# A nanobody against 3-hydroxyacyl-ACP dehydratase

The target was 3-hydroxyacyl-ACP dehydratase from Campylobacterota.

Target sequence: MIDGLYMILKHDLEEIIIKLTNESHPIFQAHFPNNPILPGFALIDIMAKILNDSIINIHHSKFITHCLPNDILVCKIKTEKKKRNMKIFKNEKKVSEIIYESK

Starting nanobody, numbered sequentially along the chain: QVQLVETGGGLVQAGGSLRLSCAASGNTSNINSSGWFRQAPGKQRELVAAISSGGITDYADSVKGRFTISRDNTKGSVYLQMNSLKPEDTAVYYCAADVTIGSSEYSVYWGRGTQVTVSS

Here is the predicted structure of the unmutated complex.
Amino acid sequence: MIDGLYMILKHDLEEIIIKLTNESHPIFQAHFPNNPILPGFALIDIMAKILNDSIINIHHSKFITHCLPNDILVCKIKTEKKKRNMKIFKNEKKVSEIIYESK
Amino acid sequence: QVQLVETGGGLVQAGGSLRLSCAASGNTSNINSSGWFRQAPGKQRELVAAISSGGITDYADSVKGRFTISRDNTKGSVYLQMNSLKPEDTAVYYCAADVTIGSSEYSVYWGRGTQVTVSS
């Protein structure tokens, strides 16, 4: 389902930058056609795939605003053992915070 | 806060069917979108079906035409009808939901999962 949904612009140990594709991707159509948004569970799936994680528990997730087609998202990552703490930014403003544990 | 519980998993022969249910409890009137993920042993969790509050659906290519997601907006329940099951569909299946928690803020909730095993 997330194939072709994003392009990786940067991937290092502490930071991932992605660009979301345009509104024609089916996942954006899974809302009303006039209000294409990325579901929060889809963004978590994207980050876990890029990091090659197998999520076992989501401890916390908060989304301050929706992620939209063509958005450039900066994910800043802190990892402690098997736990990822991710803060996601759009235009230098935090839009999400996600904490999950993986295998 | 919202709690999600999956039921309906089990053992089934290839070619068979199962219907998974995701019961939501708590403040369920604010569920925006729901999805089903699956995770096979040693593999990454994958999103296989999604549904909006308005009933618009999407599916992974591997399940398209075999799986159908639906929701009951009155109960806040989400279902996954799985037909023509294959051994490669064997996984733990998880329900997930985006839930509004403030004026524009939302959180993602996940259930504990239900095991589906498809024997040849």

All structures and changes in binding described here were computed predictions, not measurements.

## CDR3 and CDR1 around target Phe41

The first candidate carried p.Asp98Leu in CDR3, and its predicted binding outlook was strongly negative. Binder Asp98 had rested against target Pro39 and Phe41 and hydrogen-bonded to the backbone of Gly40 and Phe41. With leucine, no reliable complex emerged. Leucine is similar in size but cannot accept hydrogen bonds, so this spot probably needed a polar partner. The starting design remained the template.

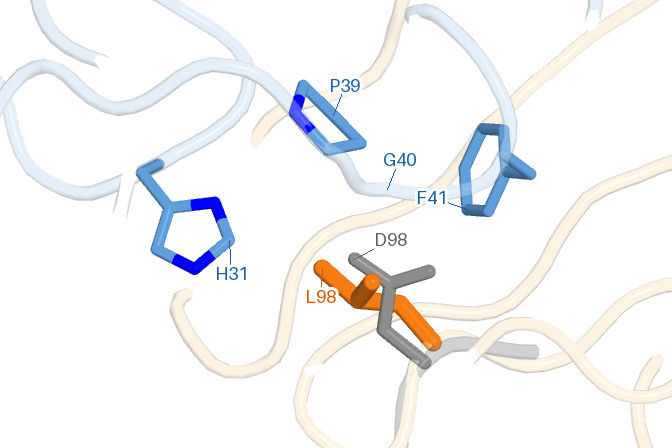
The p.Asp98Leu change near target Pro39, Gly40 and Phe41, with the old side chain gray, the new one orange and target residues blue. Each close-up shows one of several predicted models, with close polar atoms joined by dashes; only those that persist from model to model count as bonds in the text.

The next candidate combined p.Ile51Leu in CDR2 with p.Ala97Gly, p.Asp98Tyr and p.Ser107Arg in CDR3. The computed outcome was a steep decline. Binder Ile51 and Ala97 had made little or no contact, whereas Ser107 had hydrogen-bonded to the backbone of target Ser61. The candidate found no dependable pose. Losing Asp98 was a plausible cause, though the other changes could have contributed.

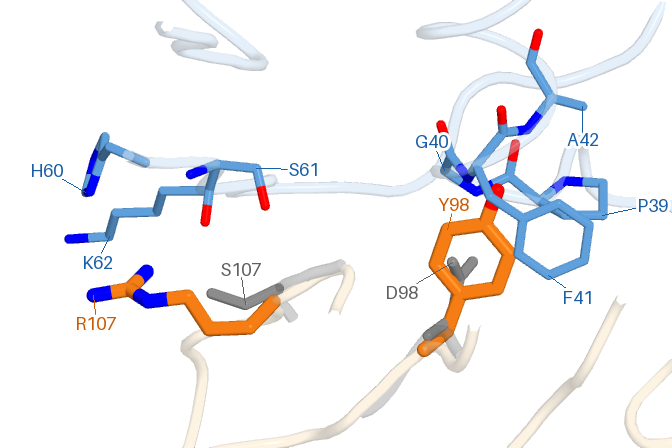
The p.Asp98Tyr and p.Ser107Arg changes with target Pro39 to Ala42 and His60 to Lys62.

In CDR1, p.Gly35Thr yielded a binder predicted to grip far less firmly than the template. Binder Gly35 had only grazed target Phe41, yet threonine left the placement of the nanobody uncertain. Glycine may have mattered for the room it left beside the target's ring.

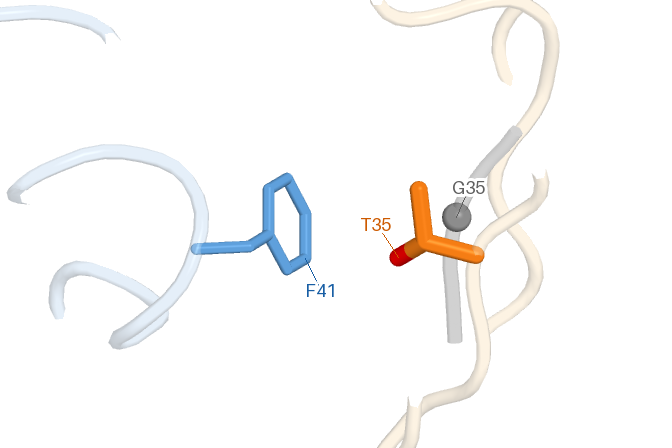
The p.Gly35Thr change beside target Phe41.

A candidate with p.Asn32Asp in CDR1, p.Gly54Ser in CDR2, and p.Ala96Gly and p.Tyr106Val in CDR3 was predicted to bind less favorably than the template. Binder positions 32 and 54 hardly engaged the target before or after. Val106 kept the backbone pairing with target Phe63 but lost the tyrosine's packing on Gly40, Phe63 and His66, while Gly96 gave up most of the alanine's contact with target Phe41. Reduced packing was a likely explanation, although no change was isolated.

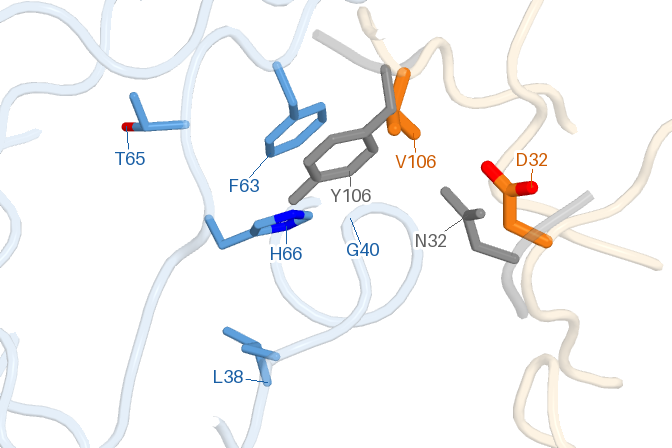
The p.Tyr106Val and p.Asn32Asp changes with target Gly40, Phe63, Thr65 and His66.

Compared with the template, the binder carrying p.Ser34Ile and p.Gly35Trp in CDR1 showed a large loss of predicted affinity. Both original residues had lightly brushed target Phe41, and their bulky replacements produced no credible pose. This fitted the idea of little spare room at binder position 35, but left the effect of Ile34 unresolved.

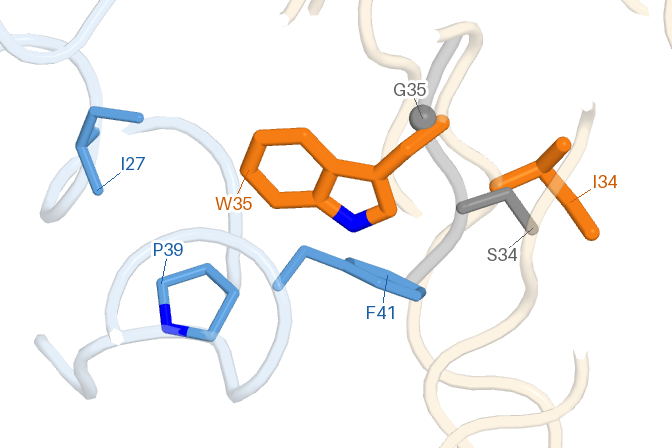
The p.Gly35Trp and p.Ser34Ile changes near target Ile27, Pro39 and Phe41.

## Contacts with target Ala30, His31 and His66

For p.Ser33Asp in CDR1 with p.Thr100Tyr in CDR3, the predicted binding outlook was positive. Binder Asp33 kept the serine's hydrogen bond to target His31 and its contact with Phe41, and added packing on His31 and Pro39. Binder Thr100 had lacked a steady partner, but Tyr100 reached target His66, packing and hydrogen-bonding there. A carboxylate and a phenol can both pair well with histidine, so either could have helped. This candidate became the template.

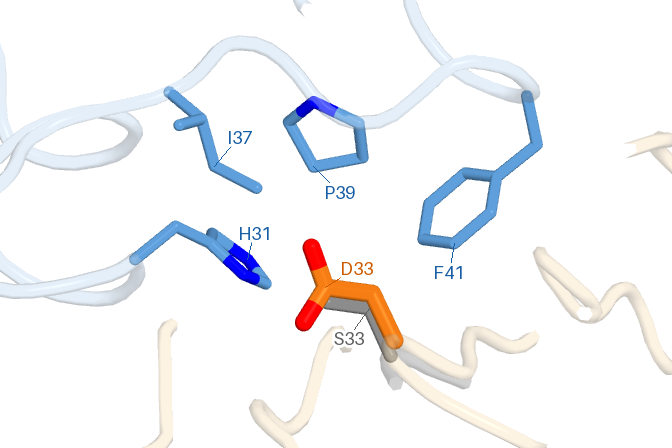
The p.Ser33Asp change with target His31, Ile37, Pro39 and Phe41.

The binder then received p.Ser34Ile in CDR1, p.Thr57Asp and p.Tyr59Pro in CDR2, and p.Val108Ile in CDR3. The modelled outcome was a sharp decline. Binder Val108 had nestled against target Gly40, Phe41, Ile44 and Phe63, while residues 34, 57 and 59 had only skimmed Phe41, Ala30 and Met1, respectively. No trustworthy pose remained to examine. Proline might have distorted the CDR2 strand, or either isoleucine might have crowded the interface.

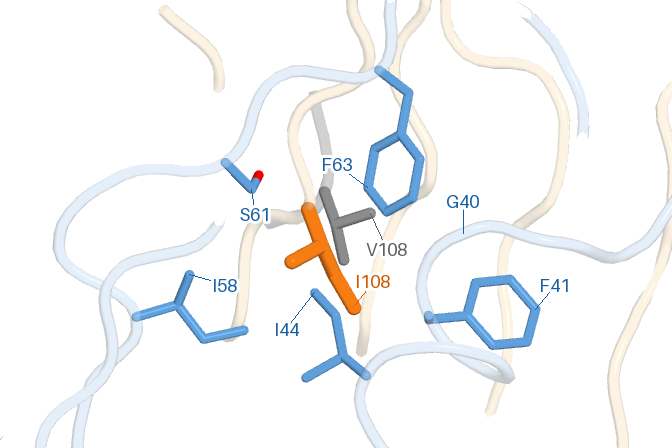
The p.Val108Ile change among target Gly40, Phe41, Ile44 and Phe63.

In CDR2, p.Ile56Gly yielded a binder expected to grip more firmly than the template. Binder Ile56 had packed on target Ala30, which glycine scarcely reached. Nearby, however, binder Asp58 gained packing on target Ile27 and a hydrogen bond to its backbone. Removing the branched side chain may have let CDR2 settle more comfortably against the target. The change was carried forward.

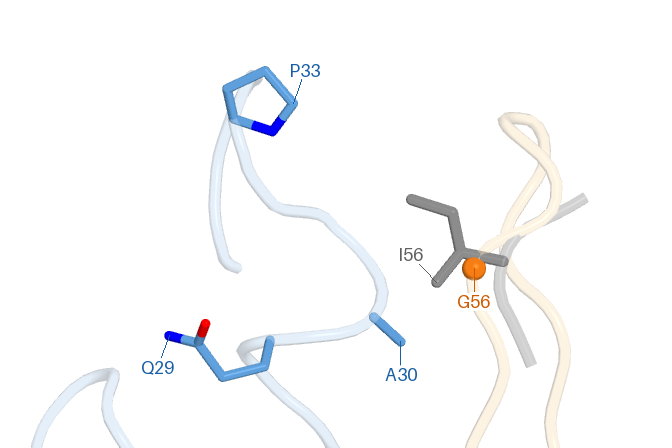
The p.Ile56Gly change near target Gln29, Ala30 and Pro33.

The simulated complex with p.Asp33Asn in CDR1 and p.Gly56Leu in CDR2 was less favorable than the template's. Binder Asn33 still touched target Pro39 and Phe41 but lost both the hydrogen bond and the packing with His31. Leu56 packed on target Ala30 and His31, while binder Asp58 stopped packing on Ile27. The missing charge, the restored bulk or both could have been responsible.

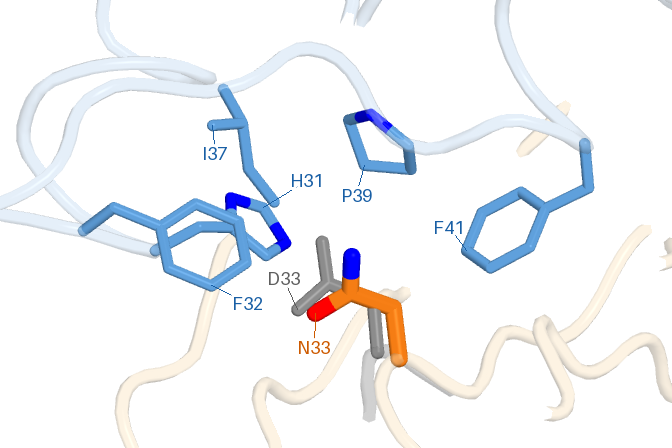
The p.Asp33Asn change with target His31, Phe32, Pro39 and Phe41.

## CDR3 along the target's Ser61 to His66 stretch

Relative to the template, the binder with p.Asp58Ala in CDR2 and p.Ser104Thr, p.Tyr106Phe and p.Ser107Asp in CDR3 showed a gain in predicted affinity. Binder Asp107 traded the serine's hydrogen bond to the target Ser61 backbone for a salt bridge with Lys62. Thr104 kept its bond to the target Ile64 backbone and added contact with Thr65. Phe106 preserved the tyrosine's contacts, suggesting that the hydroxyl was dispensable. Ala58 stayed against target Pro26 and Ile27 but lost the Ile27 hydrogen bond and the contact with Met1. The salt bridge was an appealing explanation, though untested alone. All these changes entered the template.

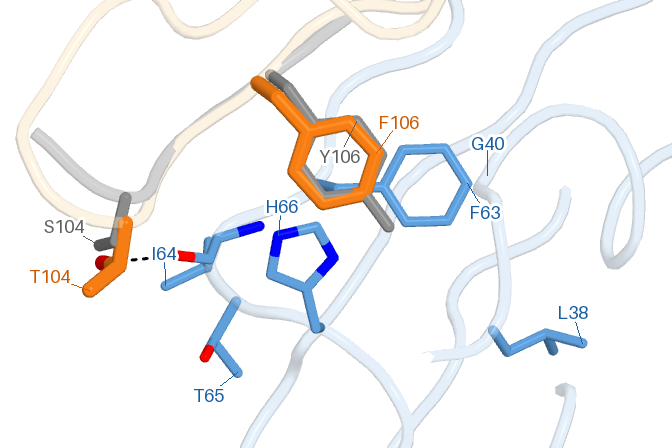
The p.Tyr106Phe and p.Ser104Thr changes with target Gly40 and Phe63 to His66.

For p.Phe106Ser with p.Val108Thr, both in CDR3, the computed binding outlook was negative. The backbone bonds to target Phe63 and Ser61 survived. However, binder Ser106 lost the ring's packing on Gly40, Phe63 and His66, and Thr108 packed only on target Phe41 and Ile44. Backbone pairing apparently could not make up for small or polar side chains on this largely nonpolar surface.

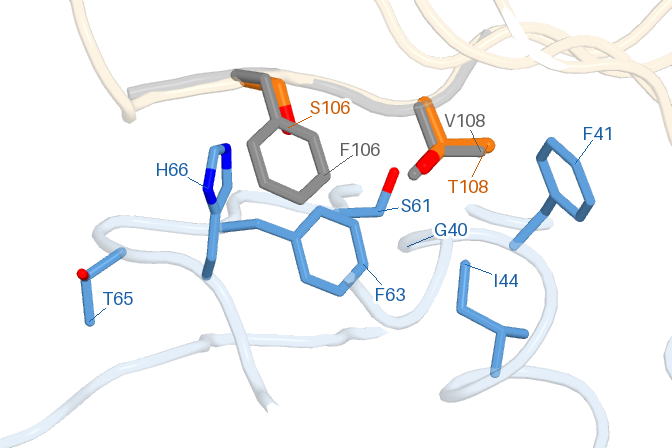
The p.Val108Thr and p.Phe106Ser changes with target Gly40, Phe41, Ile44, Phe63 and His66.

Another candidate introduced p.Thr57Ser in CDR2 and p.Val108Pro in CDR3. The predicted outcome was essentially no change, and the template stood. Binder residue 57 remained at the margin, by target Ala30. Pro108, which has no backbone NH, lost the hydrogen bonds to target Ser61 but retained all of the valine's packing. Compact nonpolar filling therefore seemed more important here than those bonds.

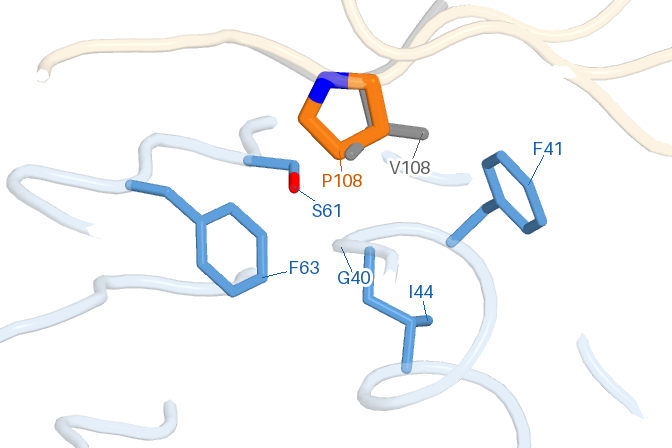
The p.Val108Pro change among target Gly40, Phe41, Ile44, Ser61 and Phe63.

## CDR2 and CDR3 between target Met1 and Ile64

Together, p.Ala50Gly in CDR2 and p.Ile101Val in CDR3 yielded a binder predicted to grip about as firmly as the template. Binder Gly50 lost the alanine's packing on target Phe41, and Val101 lost a faint contact with target Lys62. Neither seemed essential, perhaps because other binder residues still surrounded Phe41. The pair was not retained.

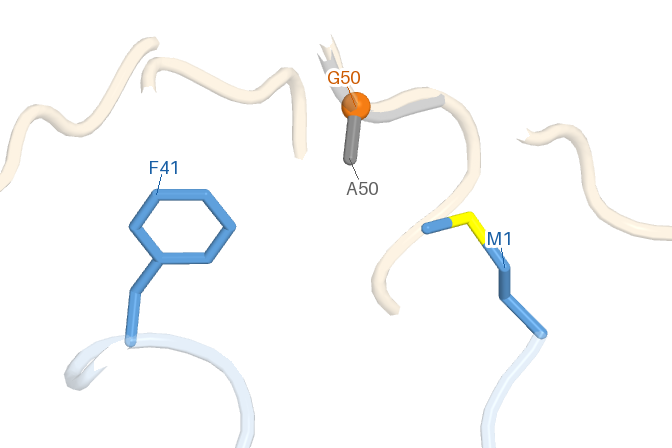
The p.Ala50Gly change near target Met1 and Phe41.

In simulations, the candidate with p.Thr57Glu in CDR2 and p.Asp98Asn, p.Tyr100Asp and p.Glu105Lys in CDR3 was predicted to bind far less favorably than the template. Binder Asn98 kept the aspartate's contacts, though without its charge, and Glu57 stayed peripheral. Asp100 nearly lost touch with target His66, and Lys105 still packed on target Ile64 but no longer paired with its backbone. These losses did not clearly explain so large a drop. Every change also altered charge, which may have mattered.

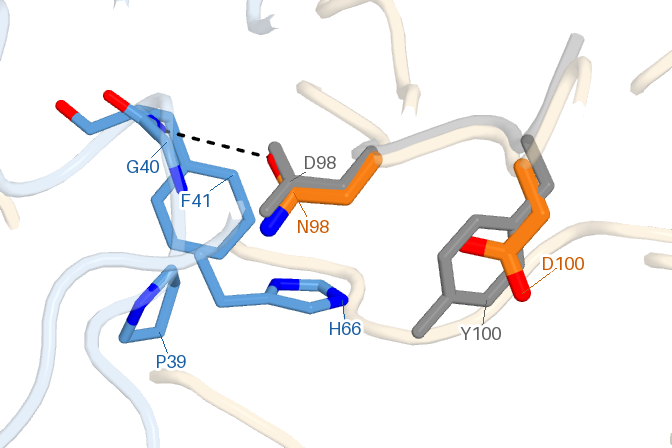
The p.Asp98Asn and p.Tyr100Asp changes with target Pro39, Gly40, Phe41 and His66.

Against the template, the binder carrying p.Tyr59Phe in CDR2 and p.Glu105Met in CDR3 showed no real change in modelled affinity. Binder residue 59 only brushed target Met1 with either ring. Met105 kept the packing on target Ile64 but lost the backbone bond, suggesting that neither this bond nor the glutamate's charge was required. The template stayed as it was.

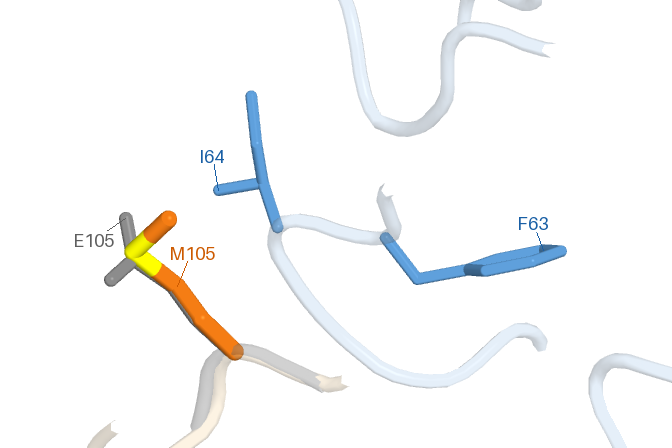
The p.Glu105Met change beside target Phe63 and Ile64.

## Small side chains facing target Phe41 and Ile64

For p.Asp98Ile with p.Thr104Val in CDR3, the predicted binding outlook was strongly negative. The changes removed the polar groups that had bonded to the target backbone, at Gly40 and Phe41 for binder residue 98 and at Ile64 for residue 104. The complex could no longer be placed with confidence. Given the earlier leucine result, Ile98 may have been enough, so the cost of Val104 remained unknown.

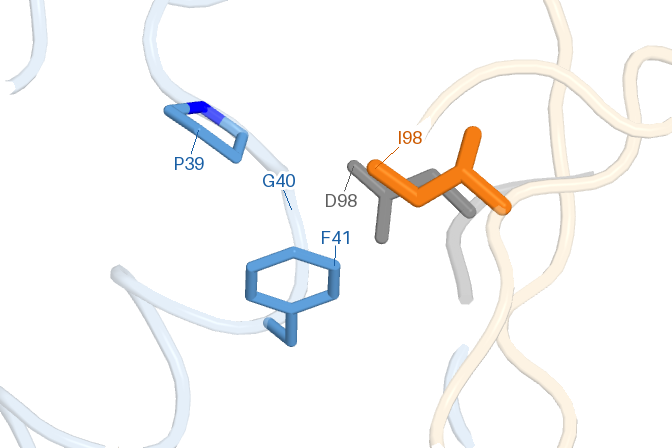
The p.Asp98Ile change with target Pro39, Gly40 and Phe41.

A single change, p.Ser34Thr, was made in CDR1. The computed outcome was about level with the template, which was kept. Binder residue 34 only grazed target Phe41 in either form, so the extra methyl group appeared to fit without adding anything useful.

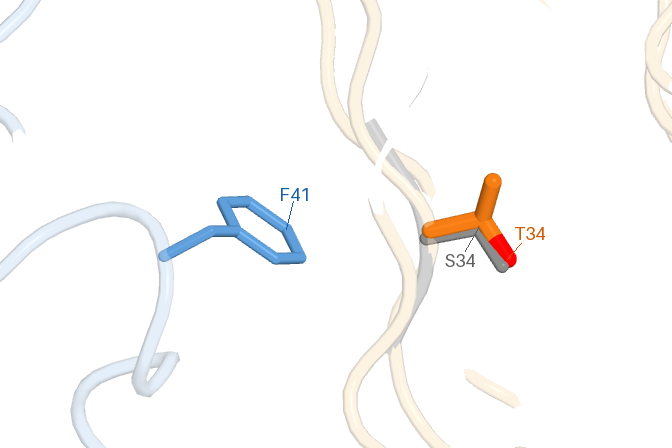
The p.Ser34Thr change beside target Phe41.

In CDR3, p.Thr104Ser yielded a binder expected to grip about as firmly as the template. Binder Ser104 kept the hydrogen bond to the target Ile64 backbone and lost the packing on Thr65. The threonine's methyl group thus probably contributed little to the earlier combined gain. Thr104 stayed in the template.

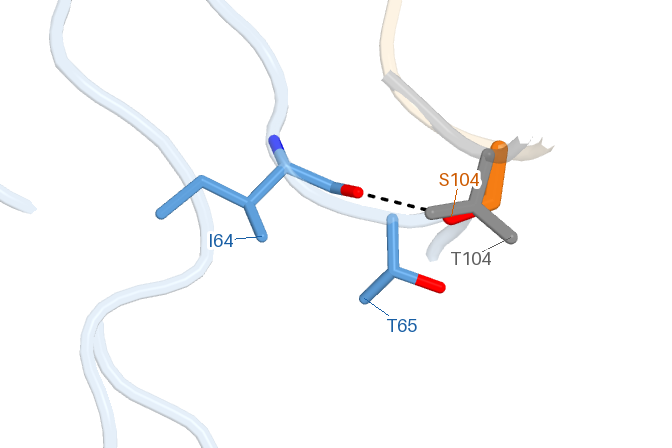
The p.Thr104Ser change beside target Ile64 and Thr65.

## The assembled interface

The best design carried p.Ser33Asp, p.Ile56Gly, p.Asp58Ala, p.Thr100Tyr, p.Ser104Thr, p.Tyr106Phe and p.Ser107Asp. It was predicted to bind far better than the starting nanobody, with a confidently modelled interface.

Final sequence: QVQLVETGGGLVQAGGSLRLSCAASGNTSNINDSGWFRQAPGKQRELVAAISSGGGTAYADSVKGRFTISRDNTKGSVYLQMNSLKPEDTAVYYCAADVYIGSTEFDVYWGRGTQVTVSS

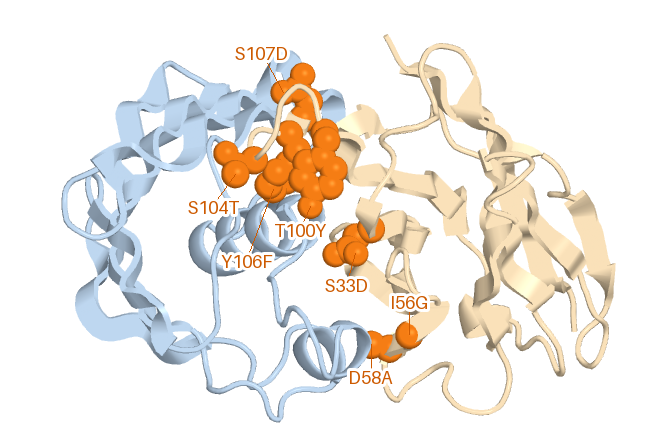
The whole final complex, with the target pale blue, the binder pale orange and side chains that differ from the start as orange spheres.

The predictions favored a binder that enclosed target Phe41 and laid CDR3 along the target's Ser61 to His66 stretch. Framework residues Phe37, Leu47 and Trp110 packed on Phe41 but were never varied. The clearest preferences, each shown by a single change, were for binder Asp98 to meet the target's Gly40 and Phe41 backbone, and for glycine at binder positions 35 and 56.

Combined changes pointed to an aromatic ring at binder position 106 and a compact nonpolar residue, valine or proline, at 108. They also favored binder Asp33 facing target His31, Tyr100 facing His66 and Asp107 facing Lys62. Serine and threonine served about equally at binder positions 34 and 104, while 50, 57, 59, 101 and 105 tolerated the modest substitutions in the neutral candidates.

The predictions argued against hydrophobic or aromatic replacements for binder Asp98, added bulk at 35, a large side chain at 56 and loss of the ring at 106.